Mutations in a nanobody directed at Trichoplax Mediator subunit 22

A tyrosine is the only aromatic residue in this site on Trichoplax Mediator of RNA polymerase II transcription subunit 22. It lies on a helical surface, with a methionine and a valine nearby and many charged and polar residues beyond. The binder is a 113-residue nanobody (VHH). All structures and outcomes described here are computed, and none is measured.

Target sequence: MSPVGGEQQSRLQEINSKNYLRRVKDDVKSILDNFTSILSASKVKEESQLNGSAQSVMDRYEMHVRSSNITRAAESLVQLIDELKESLILDDFTSLNEANDAKRKQFEQYIQHSNSELQKIKHGIGQDLQQLETEYYNSAYK

Starting binder sequence: EVQLVESGGGVVQPGGSLRLSCVASRINIELYAMAWYRQTPGNQRDWLATIDWDGDTDYADSVKGRFTVSRDNAKNTVYLQMNSLRPEDTALYYCRDRFGEYWGQGTLVTVSS

A model of the two together, with the target as the first chain:
Amino acid sequence: MSPVGGEQQSRLQEINSKNYLRRVKDDVKSILDNFTSILSASKVKEESQLNGSAQSVMDRYEMHVRSSNITRAAESLVQLIDELKESLILDDFTSLNEANDAKRKQFEQYIQHSNSELQKIKHGIGQDLQQLETEYYNSAYK
Amino acid sequence: EVQLVESGGGVVQPGGSLRLSCVASRINIELYAMAWYRQTPGNQRDWLATIDWDGDTDYADSVKGRFTVSRDNAKNTVYLQMNSLRPEDTALYYCRDRFGEYWGQGTLVTVSS
Repeated sequence: MSPVGGEQQSRLQEINSKNYLRRVKDDVKSILDNFTSILSASKVKEESQLNGSAQSVMDRYEMHVRSSNITRAAESLVQLIDELKESLILDDFTSLNEANDAKRKQFEQYIQHSNSELQKIKHGIGQDLQQLETEYYNSAYK
Repeated sequence: EVQLVESGGGVVQPGGSLRLSCVASRINIELYAMAWYRQTPGNQRDWLATIDWDGDTDYADSVKGRFTVSRDNAKNTVYLQMNSLRPEDTALYYCRDRFGEYWGQGTLVTVSS
């Protein structure tokens, strides 16, 4: 374990962490904001059941776009996790492999946990969006 | 299909300013996180700035304080105001939905003395 290699590795990890952190923040913000907007639109429509067909088409368009934003942000998080795993391998840390094993295991556990939470969110959002879309169409024809 | 047309590039002296425009068609930009990127030959495209659906903005450290992203939802247009331009800002500039797959032709900005 070299002091020089340790400092360079720490600086590289800081730069990579800052870049990945920004990307994670952007992806999570997209999921949260778009999901919140869908829920808000659904609540308003439930209270005003007499909306016309033209408004129904516009709401469906927005719902599809926001759902797409959520899906693409989730795919971006998966890609980020894959890039992070690849970066750990390509960091060329043969001299640091043993020192970083505990860190790598913690990182892999975090990735696994994040993937699990993302799959639960993706699944739940998908089910909610499908149900809301179905109820919206059924409500529009009542 | 979705089209994004960048314009407003040109030749300026160091310290000068330019305002780039990105006109979108077939999407409503107010529902997307729109971003600006730049590319020099032989390099990957670098992210510069984003403006999201709430109007929140974020910038790369290299341009923070000099560049300002904004949009006009009525014109379906995103802008990048570039101030205090430096020779290293010379690049081909692109706009795109941050999660989009397609790039336009871009608009060339050249900063030279």

Residues are numbered sequentially along each chain, not by an antibody scheme. In the starting model, the binder's CDR1 loop lies against target Tyr61, Glu62 and Val65, CDR2 meets Lys29, Ser30 and Asp33, and CDR3 spans Asp26 and Arg72. Each round mutates the baseline, meaning the best design so far, and is judged against it.

Round 1 changes binder Asn28 to Asp and Leu31 to Val, both in CDR1. Asn28 grazes target Tyr61, while Leu31 rests on Tyr61, Glu62 and Val65 and hydrogen-bonds to Asn69 through its backbone. The pair is expected to lower affinity for the target. No reliable bound arrangement emerges. Valine may be too short for this patch, or the added charge unwelcome near Glu62, but the effects cannot be separated.

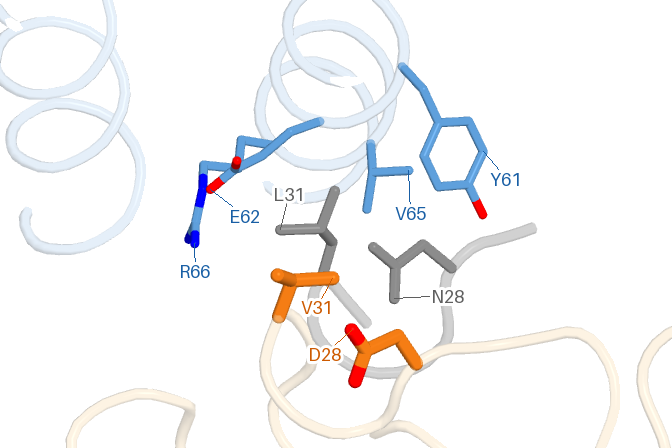
Binder Asn28 to Asp and Leu31 to Val near target Tyr61, Glu62, Val65 and Arg66, with old side chains in gray, new ones in orange and target residues in blue. The close-ups each come from a single predicted structure, whose polar contacts are dashed; the text goes by what most predictions agree on, which may be fewer bonds.

Round 2 changes binder Leu31 to Ile, on the same patch, and Tyr59 to Met, at a CDR2 position with no lasting target contact. The variant is predicted to perform worse than the baseline, and its placement is uncertain. Like valine, isoleucine branches next to the backbone, which may fit poorly here, although the mutation at 59 could equally be responsible.

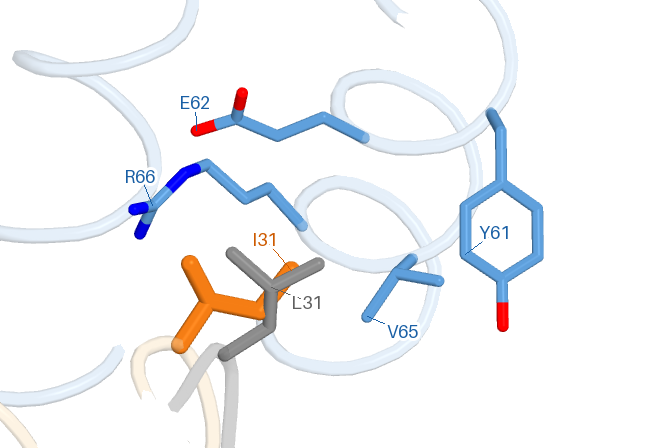
Binder Leu31 to Ile beside target Tyr61, Glu62, Val65 and Arg66.

Round 3 changes binder Phe99 to Tyr in CDR3. The phenylalanine lies against target Ser30, Arg72, Ala73 and Ser76, with a backbone hydrogen bond to Arg72. Of the two designs, the better predicted binder is the variant, by a wide margin, and it becomes the baseline. Tyr99 keeps the backbone bond, sits against Asp27, Arg72 and Ala73, and gains a hydrogen bond to Asp27. The likely advantage is that its hydroxyl satisfies a carboxylate at the edge of the ring's seat.

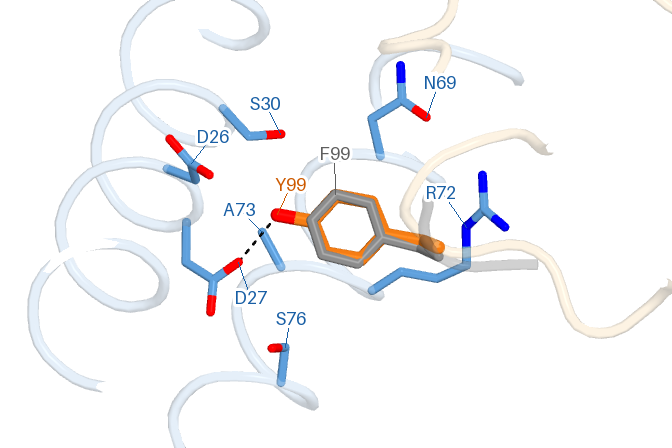
Binder Phe99 to Tyr among target Asp27, Ser30, Arg72, Ala73 and Ser76.

Round 4 changes binder Asp97 to Tyr, replacing the CDR3 residue that forms a salt bridge with target Arg72. The computed call is worse. Tyr97 finds no stable partner. Binder Tyr99 stops leaning on target Asp27, and binder Trp53 loses its hydrogen bond to target Asp33. Gains elsewhere, including a salt bridge from binder Asp58 to target Lys25, apparently do not repay the lost charge pair.

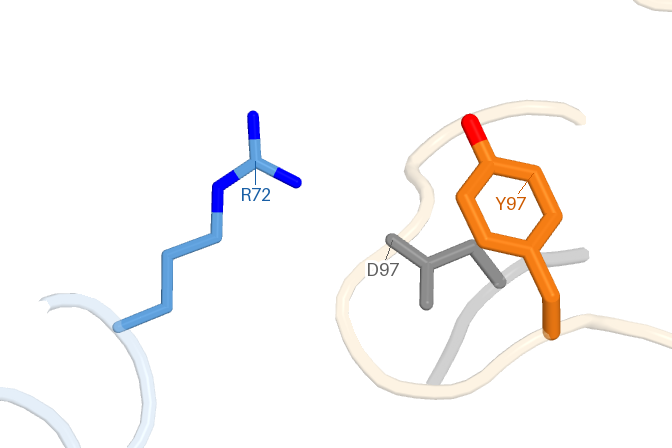
Binder Asp97 to Tyr beside target Arg72.

Round 5 changes binder Tyr32 to Ile in CDR1 and Asp52 to Phe in CDR2. Tyr32 rests on target Val65, and Asp52 pairs with target Lys29 while lying near the like-charged Asp33. Together the mutations are expected to weaken binding. Ile32 only brushes Val65 and Asn69, and Phe52 lies on Asp26 and Lys29. Binder Asp58 gains a salt bridge to target Arg22, but binder Arg98 no longer nestles against target Asp26. Either the looser fit at 32 or the missing charge at 52 could explain the decline.

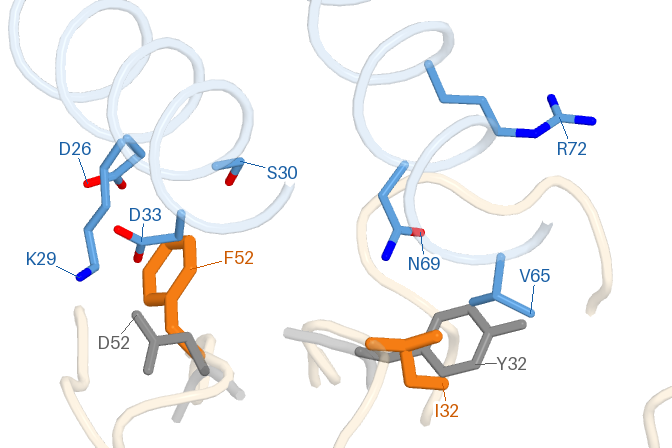
Binder Tyr32 to Ile and Asp52 to Phe with target Asp26, Lys29, Asp33, Val65 and Asn69.

Round 6 changes binder Asp56 to Pro in CDR2. The aspartate lies against target Lys29 and forms a salt bridge with it. In the prediction, the variant performs worse than the baseline. Pro56 makes no consistent contact, and the bond from binder Trp53 to target Asp33 disappears. Proline removes a charge and restricts the backbone, so it may also unsettle the neighboring loop.

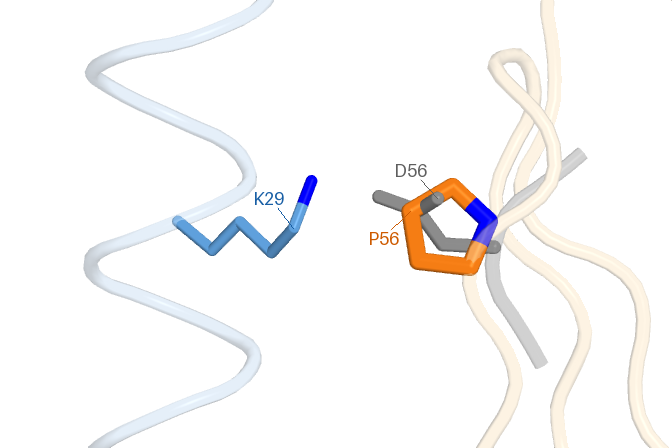
Binder Asp56 to Pro beside target Lys29.

Round 7 changes binder Leu31 to Trp, where the leucine covers target Tyr61, Glu62 and Val65. Of the two, the baseline is the better predicted binder. Trp31 retains these contacts and the backbone bond to Asn69, and also reaches Met58. The contacts do not explain the result, and a larger footprint is evidently no guarantee of a better design.

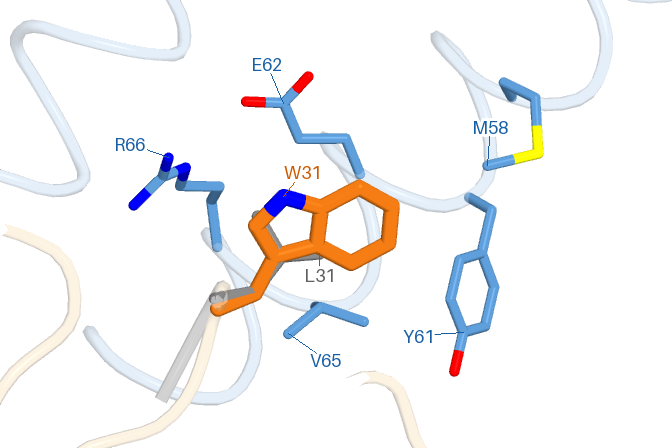
Binder Leu31 to Trp near target Met58, Tyr61, Glu62 and Val65.

Round 8 changes binder Tyr32 to Trp, replacing the ring that rests on target Val65. The predicted call is worse. Trp32 stays on Val65 and extends to Arg72, while binder Tyr99 loses its backbone bond to that arginine. The larger ring may crowd the place where CDR3 meets the target.

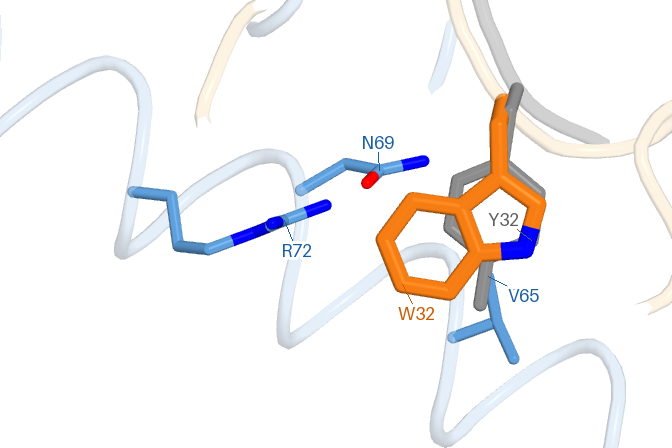
Binder Tyr32 to Trp with target Val65, Asn69 and Arg72.

Round 9 changes binder Tyr32 to Leu, again at the contact with target Val65. The mutation is expected to lower affinity. Leu32 makes only glancing contact with Val65 and Asn69, and binder Leu31 comes away from target Tyr61. A smaller aliphatic side chain seems to seat CDR1 less well than tyrosine does.

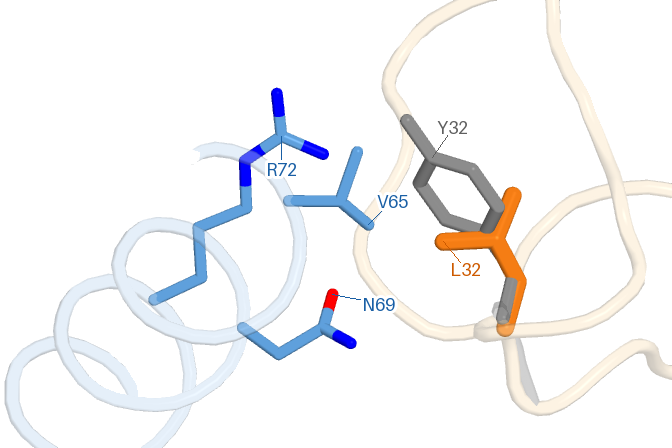
Binder Tyr32 to Leu with target Val65, Asn69 and Arg72.

Round 10 changes binder Trp53 to Asn in CDR2. The tryptophan covers target Ser30 and Asp33 and hydrogen-bonds to the latter. Against the target, the variant is predicted to do worse than the baseline. Asn53 merely skims Arg66. Asparagine can donate a hydrogen bond, but probably lacks the reach and broad face that the indole brings to this helix.

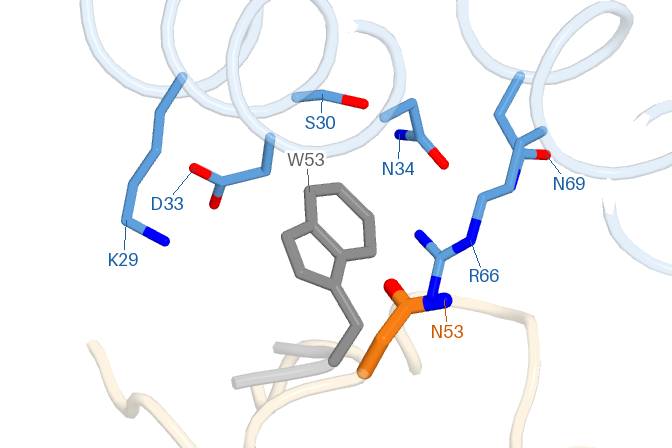
Binder Trp53 to Asn near target Ser30, Asp33 and Arg66.

Round 11 changes binder Tyr32 to Asp, at the position facing target Val65. The better predicted binder is the baseline, by a large margin. The variant cannot be placed on the target with confidence. A short, charged side chain is plausibly a poor partner for valine, since it gives up nonpolar contact and is costly to shield from water.

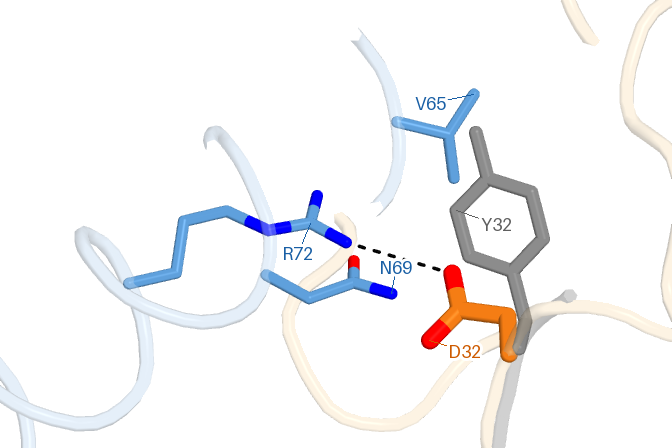
Binder Tyr32 to Asp with target Val65, Asn69 and Arg72.

Round 12 changes binder Asn28 to Trp and Leu31 to Gln. In the current baseline, Asn28 lies against target Tyr61 with a backbone hydrogen bond to it, and Leu31 covers Tyr61, Glu62 and Val65. The computed call is far worse, with no dependable model of the complex. Bulk at 28, polarity at 31 or both may spoil the fit on this partly nonpolar patch.

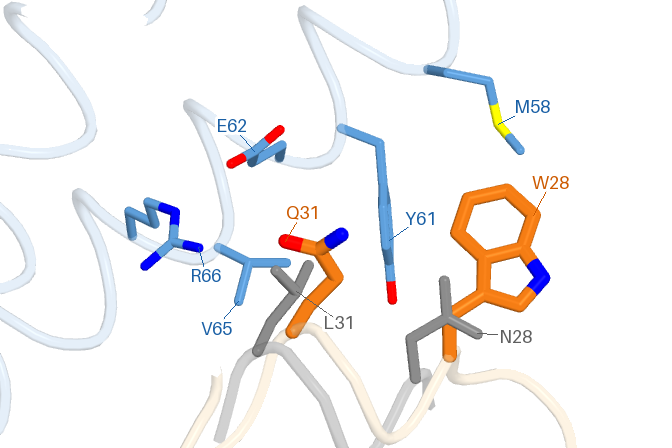
Binder Asn28 to Trp and Leu31 to Gln near target Met58, Tyr61, Glu62 and Val65.

Round 13 changes binder Asp97 to Trp, replacing the salt-bridge partner of target Arg72. The mutation is expected to lower affinity sharply, and no convincing bound position is found. Together with round 4, this suggests that an aromatic ring cannot stand in for the negative charge, and the larger ring may also be hard to accommodate.

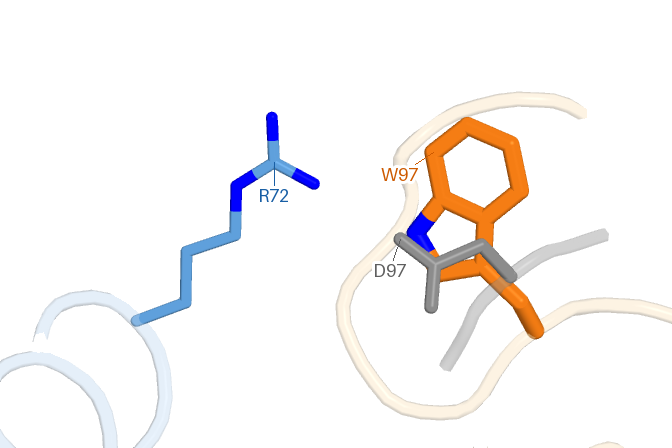
Binder Asp97 to Trp beside target Arg72.

Round 14 changes binder Asn28 to Met, where the asparagine contacts target Tyr61. The variant is predicted to perform better than the baseline and replaces it. Met28 lies against both Tyr61 and Met58. A flexible, nonpolar side chain probably suits these aromatic and sulfur-bearing neighbors better than a short amide does.

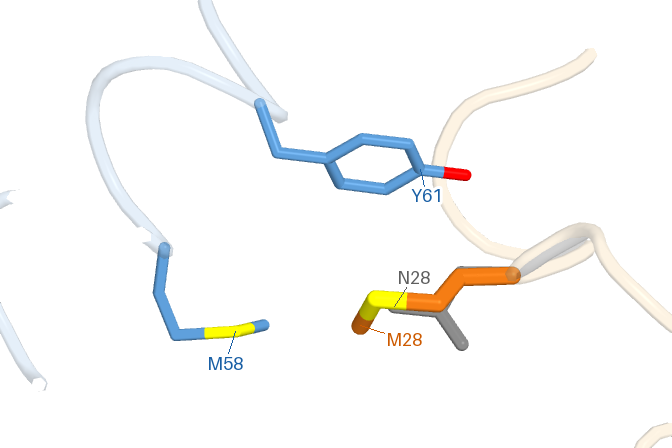
Binder Asn28 to Met beside target Met58 and Tyr61.

Round 15 changes binder Leu31 to Phe and Asp97 to Glu. The leucine covers target Tyr61, Glu62 and Val65, and the aspartate pairs with target Arg72. Of the two designs, the variant is the better predicted binder, and both mutations are carried forward. Phe31 and Glu97 keep the partners of the residues they replace, although binder Tyr99 loses its backbone bond to Arg72. Phenylalanine may fill the patch more snugly, or glutamate may reach the arginine more easily, but neither is tested alone.

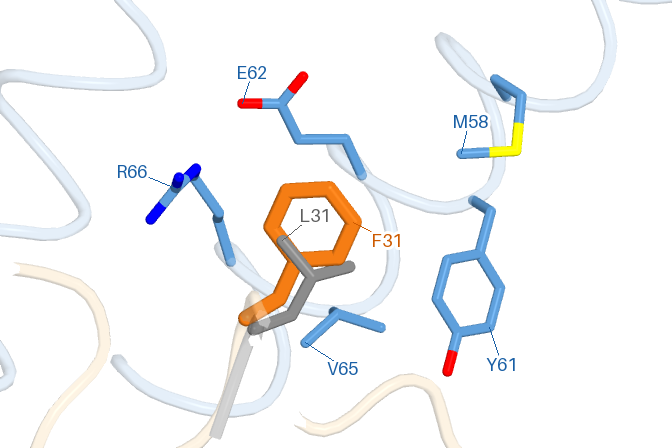
Binder Leu31 to Phe near target Tyr61, Glu62 and Val65.

Round 16 changes binder Arg98 to Tyr and Tyr99 to Leu in CDR3. Arg98 forms a salt bridge with target Asp26 and hydrogen-bonds to its backbone and to Ser30. Tyr99 now bonds to Asp27 and Ser30 and lies against Ser30, Arg72, Ala73 and Ser76. The predicted call is far worse, and the variant has no well-defined placement. Removing both the positive charge and the hydroxyl at 99 probably dismantles this polar network, though the share of each is unknown.

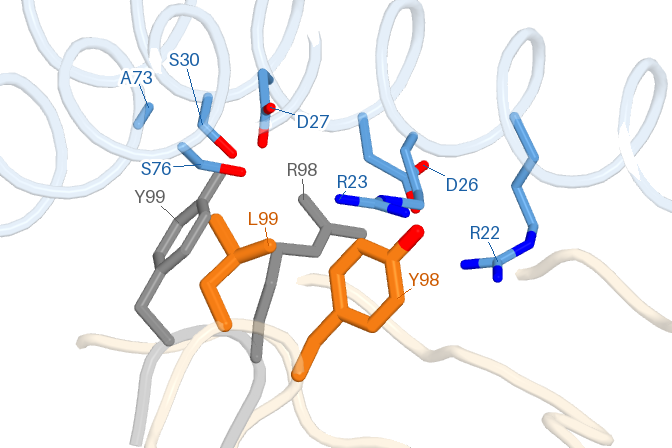
Binder Arg98 to Tyr and Tyr99 to Leu, overlaid on the baseline's pose, near target Asp26, Asp27, Ser30, Ala73 and Ser76.

Round 17 changes binder Arg26 to Ile in CDR1 and Glu97 to Pro in CDR3. Arg26 only brushes target Tyr61, whereas Glu97 pairs with target Arg72. The mutations are expected to lower affinity greatly, and the complex is not modelled with confidence. Proline removes the acid and could distort CDR3, making it the likelier cause, but an effect of Ile26 cannot be excluded.

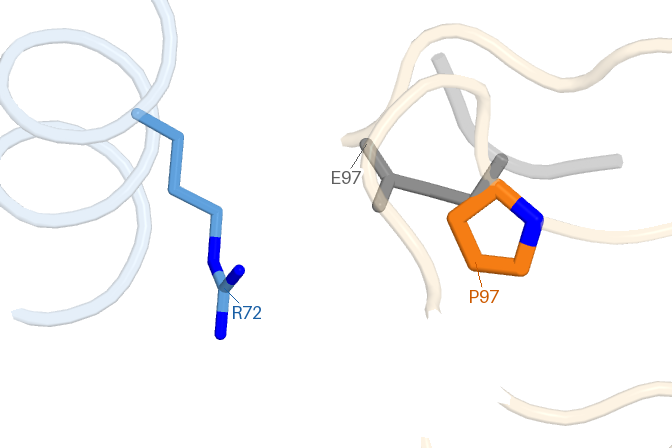
Binder Glu97 to Pro beside target Arg72.

The best design overall comes from round 15 and carries Asn28 to Met, Leu31 to Phe, Asp97 to Glu and Phe99 to Tyr. It is predicted to bind far better than the starting nanobody, with moderate confidence in the modelled interface.

Final binder sequence: EVQLVESGGGVVQPGGSLRLSCVASRIMIEFYAMAWYRQTPGNQRDWLATIDWDGDTDYADSVKGRFTVSRDNAKNTVYLQMNSLRPEDTALYYCRERYGEYWGQGTLVTVSS

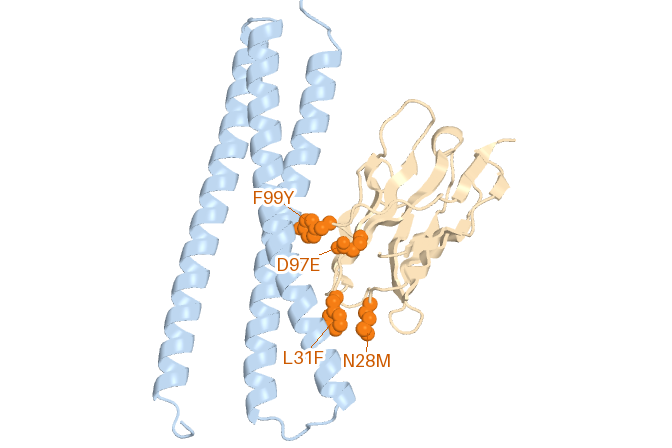
The whole final complex, with the target in pale blue, the binder in pale orange and side chains that differ from the start as orange spheres.

The predictions favor a binder whose CDR3 matches the target's charges: an acid at 97 for target Arg72, and tyrosine at 99 to bond with target Asp27 and Ser30. Arginine at 98 complements target Asp26, though it is never mutated alone. In CDR2, they favor tryptophan at 53 over target Ser30 and Asp33, and aspartate at 56 facing target Lys29, which binder Asp52 and Asp54 also engage. In CDR1, they favor nonpolar cover for target Met58, Tyr61 and Val65, supplied by methionine at 28, leucine or phenylalanine at 31 and tyrosine at 32.

The predictions disfavor giving up the acid at 97, proline at 56, a small polar residue at 53 and every replacement tried at 32, especially aspartate. They also warn against bulk for its own sake, since tryptophan at 31 or 32 touches more of the target yet is expected to bind less well.